Biochemist: The target is a bacterial cupin type-2 domain-containing protein, with this sequence: MIQSCLRAAAFAALLTNAAAHEMKGGAAAGTSGDATAALVFDHALPNVPGKSLRAVLVTYGPGGASPAHTHARSAFITATVLEGAIRSRVNDGPERVYRAGESFTEMPGDRHPVSANASATEPARLLAVFVLDSDETSLTTPIR

The starting minibinder is: SDDYEELAKILLQLAYKILEEVDDPNDKHVDYAEKIFRKIFKVLIGKDNPDALEKEAKKFRAGLLEKIREKRKKQ

Modelled complex:
């Protein structure tokens, strides 16, 4: 079996009950510097009323990048690199390279101007875990 | 309700999703799943409680490894 989201062992790689849902900012519709995003987990937090835990798996081909973006207004995010290396800048902070096993955090209202594969030759994967208001349906919004 | 127990169950379900294709208990992603657990658990309990964190993280990892081992037996 490849992967699953909220469905059974027939989950192919990133498929979930959220596999029919695509995340903005992940360039799911196309690629310049190939990047895709998939919602792989979405569960309400009954002990934190009105909040949900959502997880997005972002896959970058070599040289891939997400556009500059913000997240859902209420979202606290911890992002962990699962494979490869990600170049990331939050707000006006320093641009850093995060390698597999390393994480960075975004607070509600933070901007994410740089999120990209740090390698021109190897793919990268990032898992972004959101804690946010359950009624926020848009997880990312491009910055212009 | 028991904030710690319910939260830990939800985070374990996330980890199962992340590691669904992992069948080696020594896979590096087991360590990554525990790191994610620790970060989110700390945020969601809202207080610095290192004893609770360590206790629940050990249970989390043990549950994750048991799931991986059960998966290997069925293959």
């Amino acid at each position: 079996m490849i992967q699953s989201c909220l469905r059974a062992a027939a989950f192919a790689a990133l498929l979930t009950n959220a596999a029919a849902h695509e995340m903005k900012g992940g360039a799911a519709a196309g690629t310049s510097g190939d990047a895709t995003a998939a919602l792989v987990f979405d569960h309400a937090l009954p002990n934190v009323p009105g909040k949900s835990l959502r997880a997005v798996l972002v896959t970058y081909g070599p040289g891939g990048a997400s556009p500059a973006h913000t997240h859902a207004r209420s979202a606290f995010i911890t992002a962990t690199v699962l494979e490869g290396a990600i170049r990331s800048r939050v707000n006006d902070g320093p641009e850093r390279v995060y390698r597999a096993g390393e994480s960075f955090t975004e607070m509600p209202g933070d901007r994410h101007p740089v999120s990209a594969n740090a390698s021109a030759t190897e793919p990268a994967r990032l898992l972004a875990v959101f804690v946010l208001d359950s009624d926020e349906t848009s997880l990312t919004t491009p910055i212009r | 309700s028991d904030d710690y127990e319910e939260l830990a169950k939800i985070l374990l379900q996330l980890a199962y999703k992340i590691l669904e294709e992992v069948d080696d208990p020594n896979d590096k992603h087991v360590d990554y799943a525990e790191k994610i657990f620790r970060k989110i658990f700390k945020v969601l309990i809202g207080k610095d409680n290192p004893d609770a964190l360590e206790k629940e993280a050990k249970k989390f990892r043990a549950g994750l490894l048991e799931k991986i081992r059960e998966k290997r037996k069925k293959q």

Structural biologist: All structures and binding effects discussed here are computed predictions rather than measurements.

Biochemist: What does Leu7Ile/Ile10Trp/Lys35Leu do to the binder?

Structural biologist: It is predicted to be strongly deleterious, and the mutant cannot be placed reliably on the target. Originally, in the binder's first helix, Leu7 grazes target Leu45 and Asn47, while Ile10 nestles against target Phe41, His43, Leu45 and Pro46. Lys35, in the second helix, hydrogen-bonds to the backbone of target Gly101. Tryptophan may be too bulky, and a leucine side chain cannot make that bond.

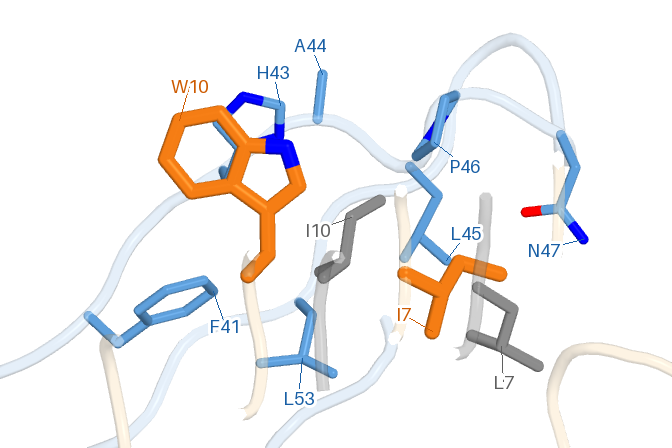
Ile10Trp and Leu7Ile near target Phe41, His43 and Leu45, with old side chains gray, new ones orange and target residues blue. Dashes in these pictures mark polar contacts in a single prediction; the text follows the consensus of the predictions, so the two can differ.

Biochemist: And Leu14Asn/Lys28Glu?

Structural biologist: Predicted binding is far weaker, with no dependable pose. Binder Leu14 lies against target Phe41 and Val129, a greasy surface that probably suits asparagine poorly. Binder Lys28 forms a salt bridge with target Glu83, so glutamate there could turn attraction into repulsion.

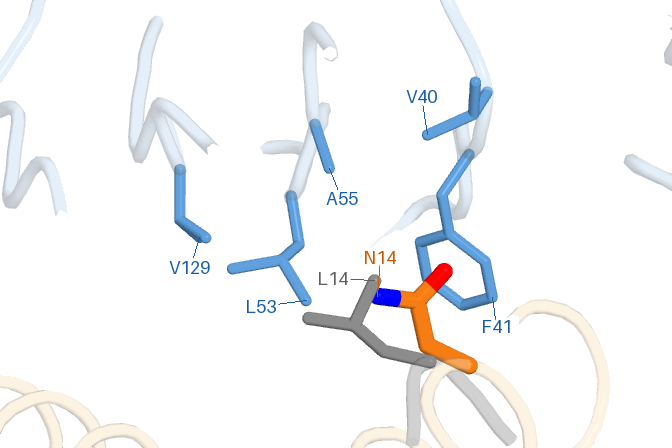
Leu14Asn, overlaid on the earlier pose, near target Phe41 and Val129.

Biochemist: How does Lys17Phe/Glu21Val/Leu44Val fare?

Structural biologist: It is predicted to bind much more weakly, and its placement is uncertain. Binder Lys17 only brushes target Val40 and Phe41, and Glu21 has no lasting contact. Binder Leu44, in the second helix, meets target Leu45 and Val131, which the shorter valine may fail to reach.

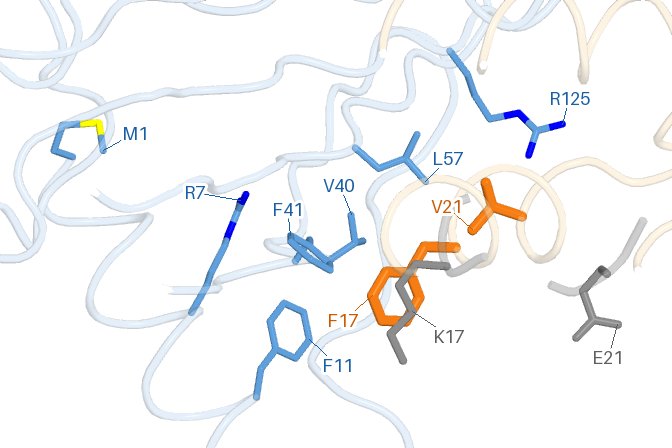
Lys17Phe and Glu21Val near target Val40, Phe41 and Leu57.

Biochemist: What about Ile10Asn/Glu20Met?

Structural biologist: The pair is predicted to be highly deleterious, leaving no convincing complex. Binder Glu20 has no steady partner, so I suspect position 10, where a polar amide replaces the hydrocarbon resting on target Phe41, Leu45 and Pro46.

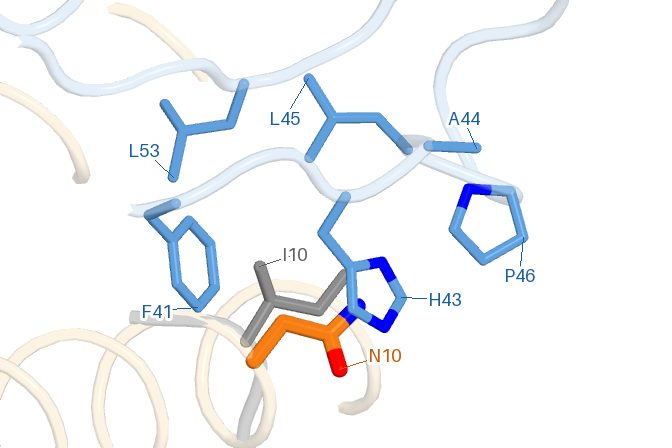
Ile10Asn, overlaid on the earlier pose, near target Phe41, His43, Leu45 and Pro46.

Biochemist: What happens with Leu14Ala/Lys17Ser?

Structural biologist: Much weaker binding is predicted, with no clear docking position. Both binder side chains shrink beside target Phe41. Alanine is nonpolar, but probably too small to fill the space against Phe41 and Val129, though the serine may contribute too.

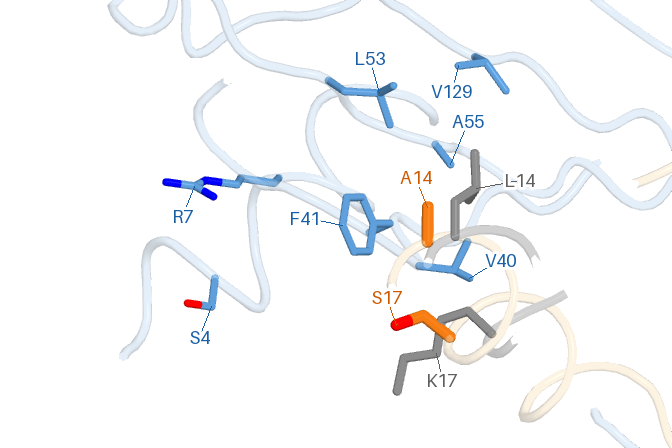
Leu14Ala and Lys17Ser near target Val40, Phe41 and Val129.

Biochemist: And Glu21Leu/Ile40Thr?

Structural biologist: This is predicted to be severely deleterious, and the pose is unresolved. Binder Ile40, in the second helix, presses on target Thr78 and Val129. Threonine keeps the branching but is smaller and more polar, which could loosen that packing. The effect of Glu21Leu cannot be separated out.

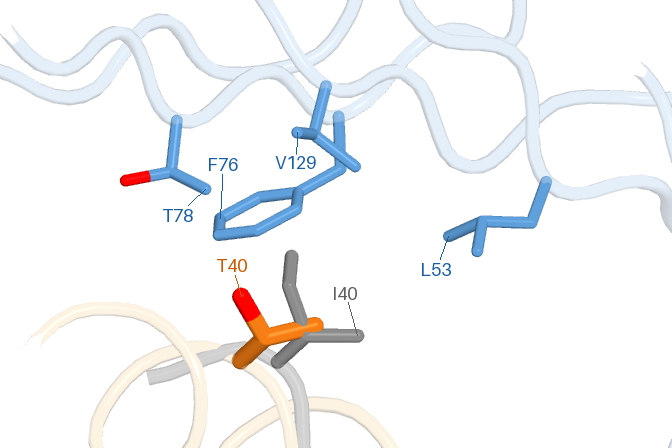
Ile40Thr, overlaid on the earlier pose, near target Thr78 and Val129.

Biochemist: Where does Ile10Val/Asp23Pro/Tyr32Met come out?

Structural biologist: It is predicted to bind more weakly, in a shifted pose. Binder Val10 keeps target Phe41, His43 and Pro46 but loses Leu45. In the second helix, Met32 keeps tyrosine's contacts with target Leu82 and Ala100 but loses Gly101. Loop position 23 stays off the target. Binder Leu14 also leaves Val129, Lys28 loses its salt bridge, and His29 its hydrogen bond to the target's Leu82 backbone. No single mutation can be blamed.

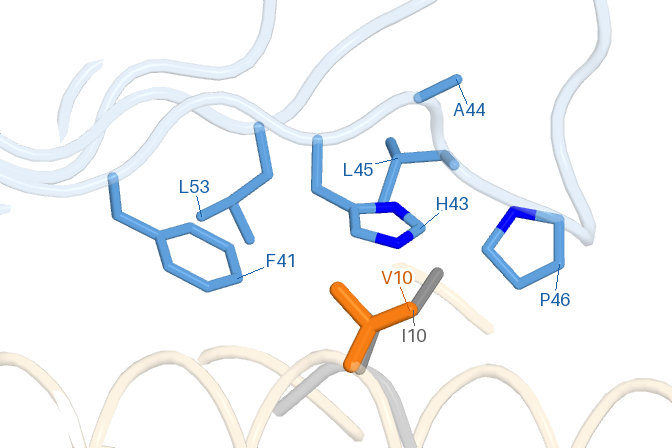
Ile10Val near target Phe41, His43, Leu45 and Pro46.

Biochemist: What is the effect of Glu20Leu/Glu21Val?

Structural biologist: Predicted binding is much weaker, with no trustworthy pose. Neither glutamate, late in the binder's first helix, touches the target consistently, so the contacts do not explain it.

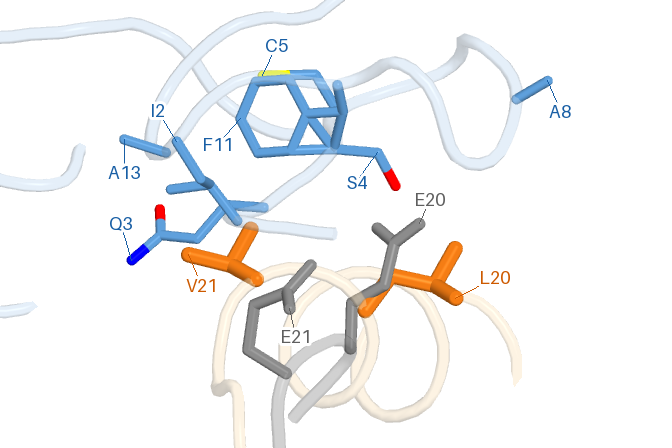
Glu20Leu and Glu21Val, overlaid on the earlier pose, with target Ile2, Gln3, Ser4 and Cys5.

Biochemist: And Glu20Arg/His29Asn/Leu44Gln?

Structural biologist: These are predicted to be strongly deleterious, and the binder finds no definite position. Binder His29, in the second helix, rests on target Leu82 and hydrogen-bonds to its backbone and to Glu83, which the shorter asparagine may not manage. Gln44 would bring a polar group to the hydrophobic target Leu45 and Val131. Position 20 has no steady contact to lose.

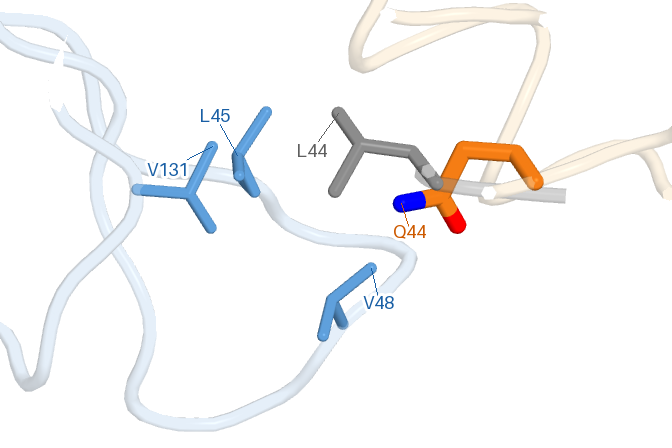
Leu44Gln, overlaid on the earlier pose, near target Leu45, Val48 and Val131.

Biochemist: How about Leu14Gln/Glu21Lys/Leu44Met?

Structural biologist: The mutant is predicted to bind far more weakly, without a credible pose. Like asparagine, glutamine at binder position 14 would offer an amide to nonpolar target Phe41 and Val129. That is a plausible cause, but the charge reversal at 21 and the more flexible side chain at 44 could also matter.

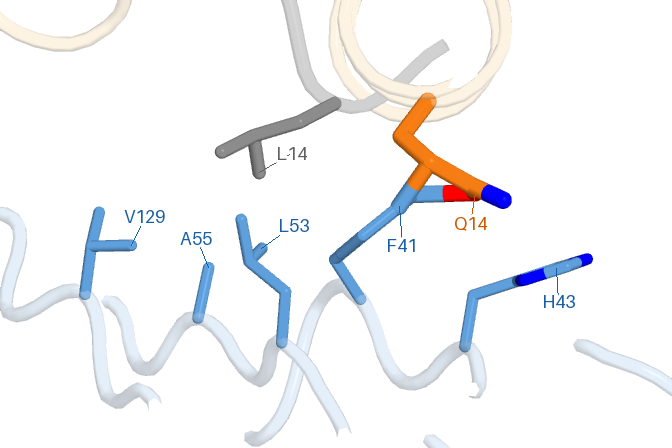
Leu14Gln near target Phe41, Leu53 and Val129.

Biochemist: What does Lys17Glu/His29Leu give?

Structural biologist: A large deleterious effect is predicted, with the placement in doubt. Leucine at binder position 29 could still lean on target Leu82, but cannot supply histidine's hydrogen bonds. Glu17 reverses a charge at the fringe of the interface, beside target Val40 and Phe41.

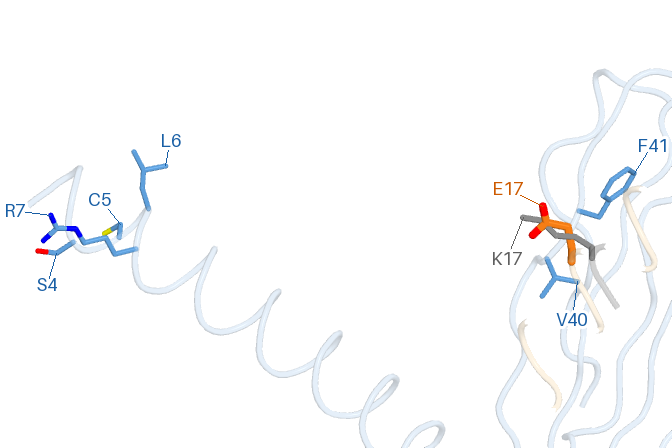
Lys17Glu near target Val40 and Phe41.

Biochemist: And Gln13Asn/Glu20Asn/Glu21Pro?

Structural biologist: Far weaker binding is predicted, and no reliable complex emerges. Binder Gln13 lies on target Phe41, which asparagine may be too short to cover. Neither glutamate has a steady contact, but proline lacks the backbone NH that a helix uses and may distort the end of the first helix.

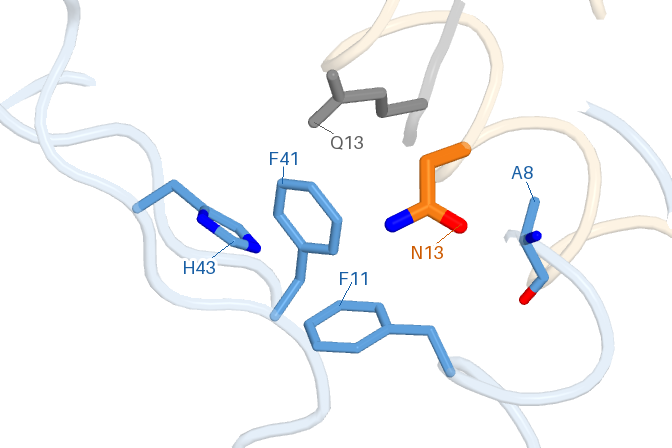
Gln13Asn near target Phe41 and His43.

Biochemist: What happens with Glu21His/Val43Tyr?

Structural biologist: It is predicted to bind more tightly and becomes the best design so far. Where glutamate had no partner, binder His21 settles against target Val40 and Leu57 and makes a backbone hydrogen bond with Arg125. In the second helix, Tyr43 keeps valine's contact with target Phe76 and adds Val131. Both rings plausibly cover more nonpolar surface, though their contributions are not separable.

The pose shifts as well. Binder Ile40 gains target Phe76 and Val131, and Leu44 gains Val48, while Lys28 loses its salt bridge and His29 leaves Leu82. Those contacts are apparently dispensable in this arrangement.

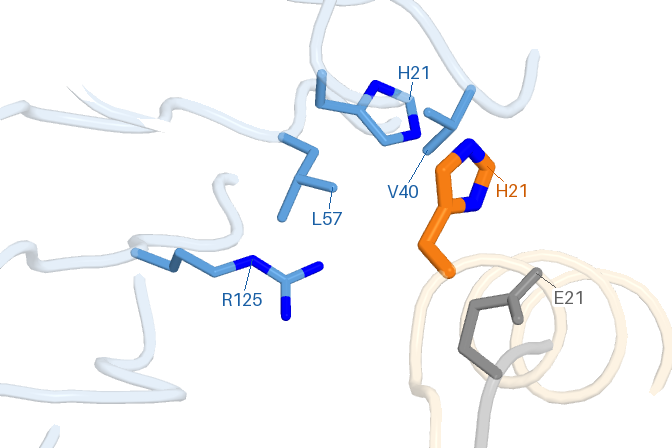
Glu21His, with the old binder overlaid on the new pose, near target Val40, Leu57 and Arg125.

Biochemist: With those two mutations carried forward, what does Tyr32Trp/Tyr43Phe do?

Structural biologist: It is predicted to be neutral, so it is not kept. Binder Trp32 adds target Leu82 to the contacts with Ala100 and Gly101, but binder Ile36 loses target Thr80. Phe43 touches target Phe76 and Val131 just as tyrosine does, suggesting that the ring matters more than the hydroxyl.

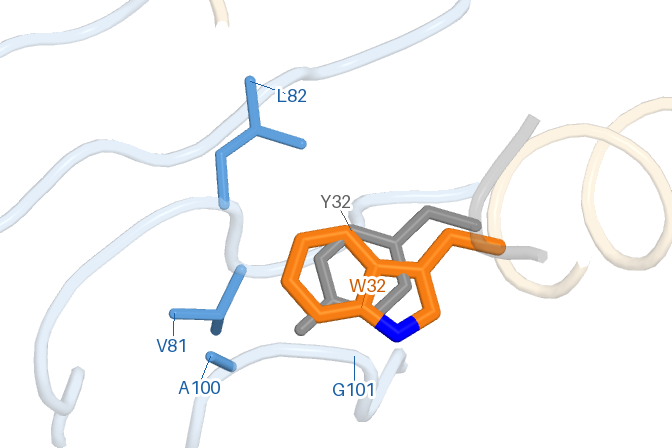
Tyr32Trp near target Leu82, Ala100 and Gly101.

Biochemist: And Ile18Val/Tyr43Ile on the same background?

Structural biologist: That pair is predicted to be deleterious and is set aside. Binder Val18, in the first helix, still touches target Leu127, but Ile43 holds only Phe76 and loses Val131. Binder Ile40 also loses target Phe76 and Val131, and Ile10 loses Leu45. Like the original valine, isoleucine seems to lack a ring's reach, although the smaller residue at 18 may share responsibility.

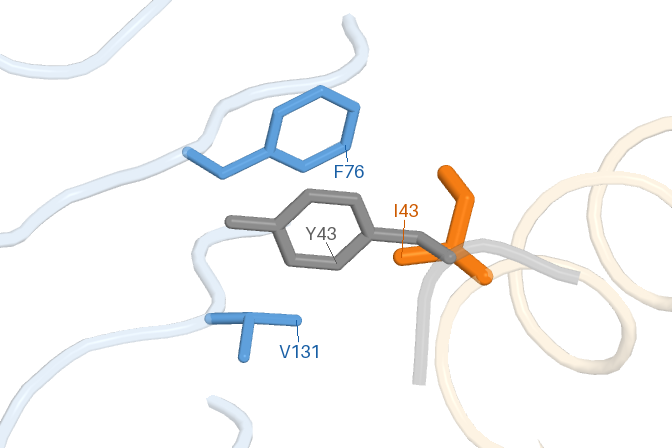
Tyr43Ile near target Phe76 and Val131.

Biochemist: What about Leu14Met/Tyr32Met/Ile68Val?

Structural biologist: It is predicted to be beneficial, replacing the best design so far. Binder Met14 keeps target Phe41, Leu53 and Val129 and adds Ala55. Met32 keeps target Ala100 and Gly101 and adds Thr80 and Leu82. Position 68, in the third helix, stays off the target, and binder Leu44 loses target Val48. Flexible, nonpolar methionines may mold well to these surfaces. However, Tyr32Met also appears in a mutant predicted to bind more weakly, so its value may depend on context, and no mutation earns the credit alone.

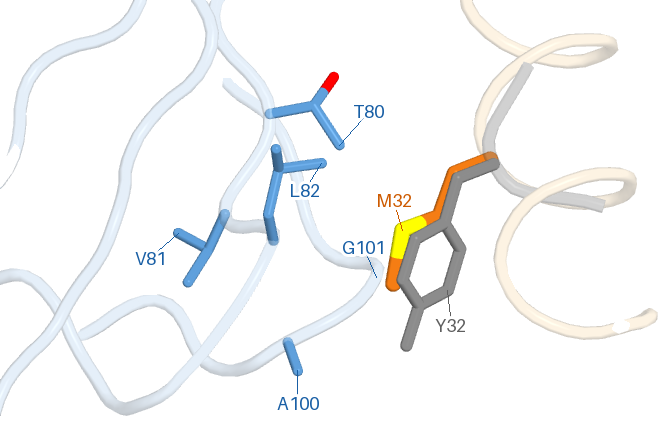
Tyr32Met near target Thr80, Leu82, Ala100 and Gly101.

Biochemist: Which design is best overall?

Structural biologist: That one, carrying Leu14Met/Glu21His/Tyr32Met/Val43Tyr/Ile68Val. It is predicted to bind far more tightly than the starting design, with a confidently modelled interface. Its sequence is: SDDYEELAKILLQMAYKILEHVDDPNDKHVDMAEKIFRKIFKYLIGKDNPDALEKEAKKFRAGLLEKVREKRKKQ

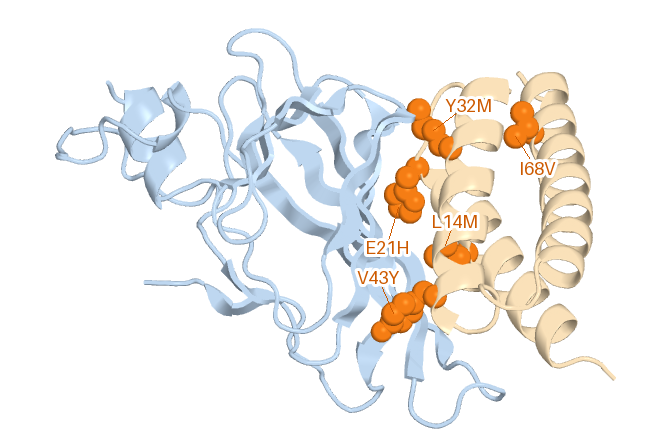
The final complex, with the target pale blue, the binder pale orange and side chains that differ from the start as orange spheres.

Biochemist: So what does this target want from a binder?

Structural biologist: The predictions favor two helices covering a largely hydrophobic face of the target's strands. On the binder's first helix, that means isoleucine at 10 and a sizable nonpolar residue, methionine or leucine, at 14, both against target Phe41. Ile18 meets target Leu127, and His21 reaches target Val40, Leu57 and Arg125.

On the second helix, they favor methionine or an aromatic residue at 32 near target Ala100, isoleucines at 36 and 40 around target Val129, an aromatic ring at 43 spanning target Phe76 and Val131, and leucine at 44 against target Leu45.

They argue against polar or smaller side chains at binder positions 10, 14, 40 and 44, and against tryptophan at 10. Even the contact-free Glu20 and Glu21 of the starting design are not freely replaceable. Since every mutant combines mutations, these preferences for individual positions remain inferences.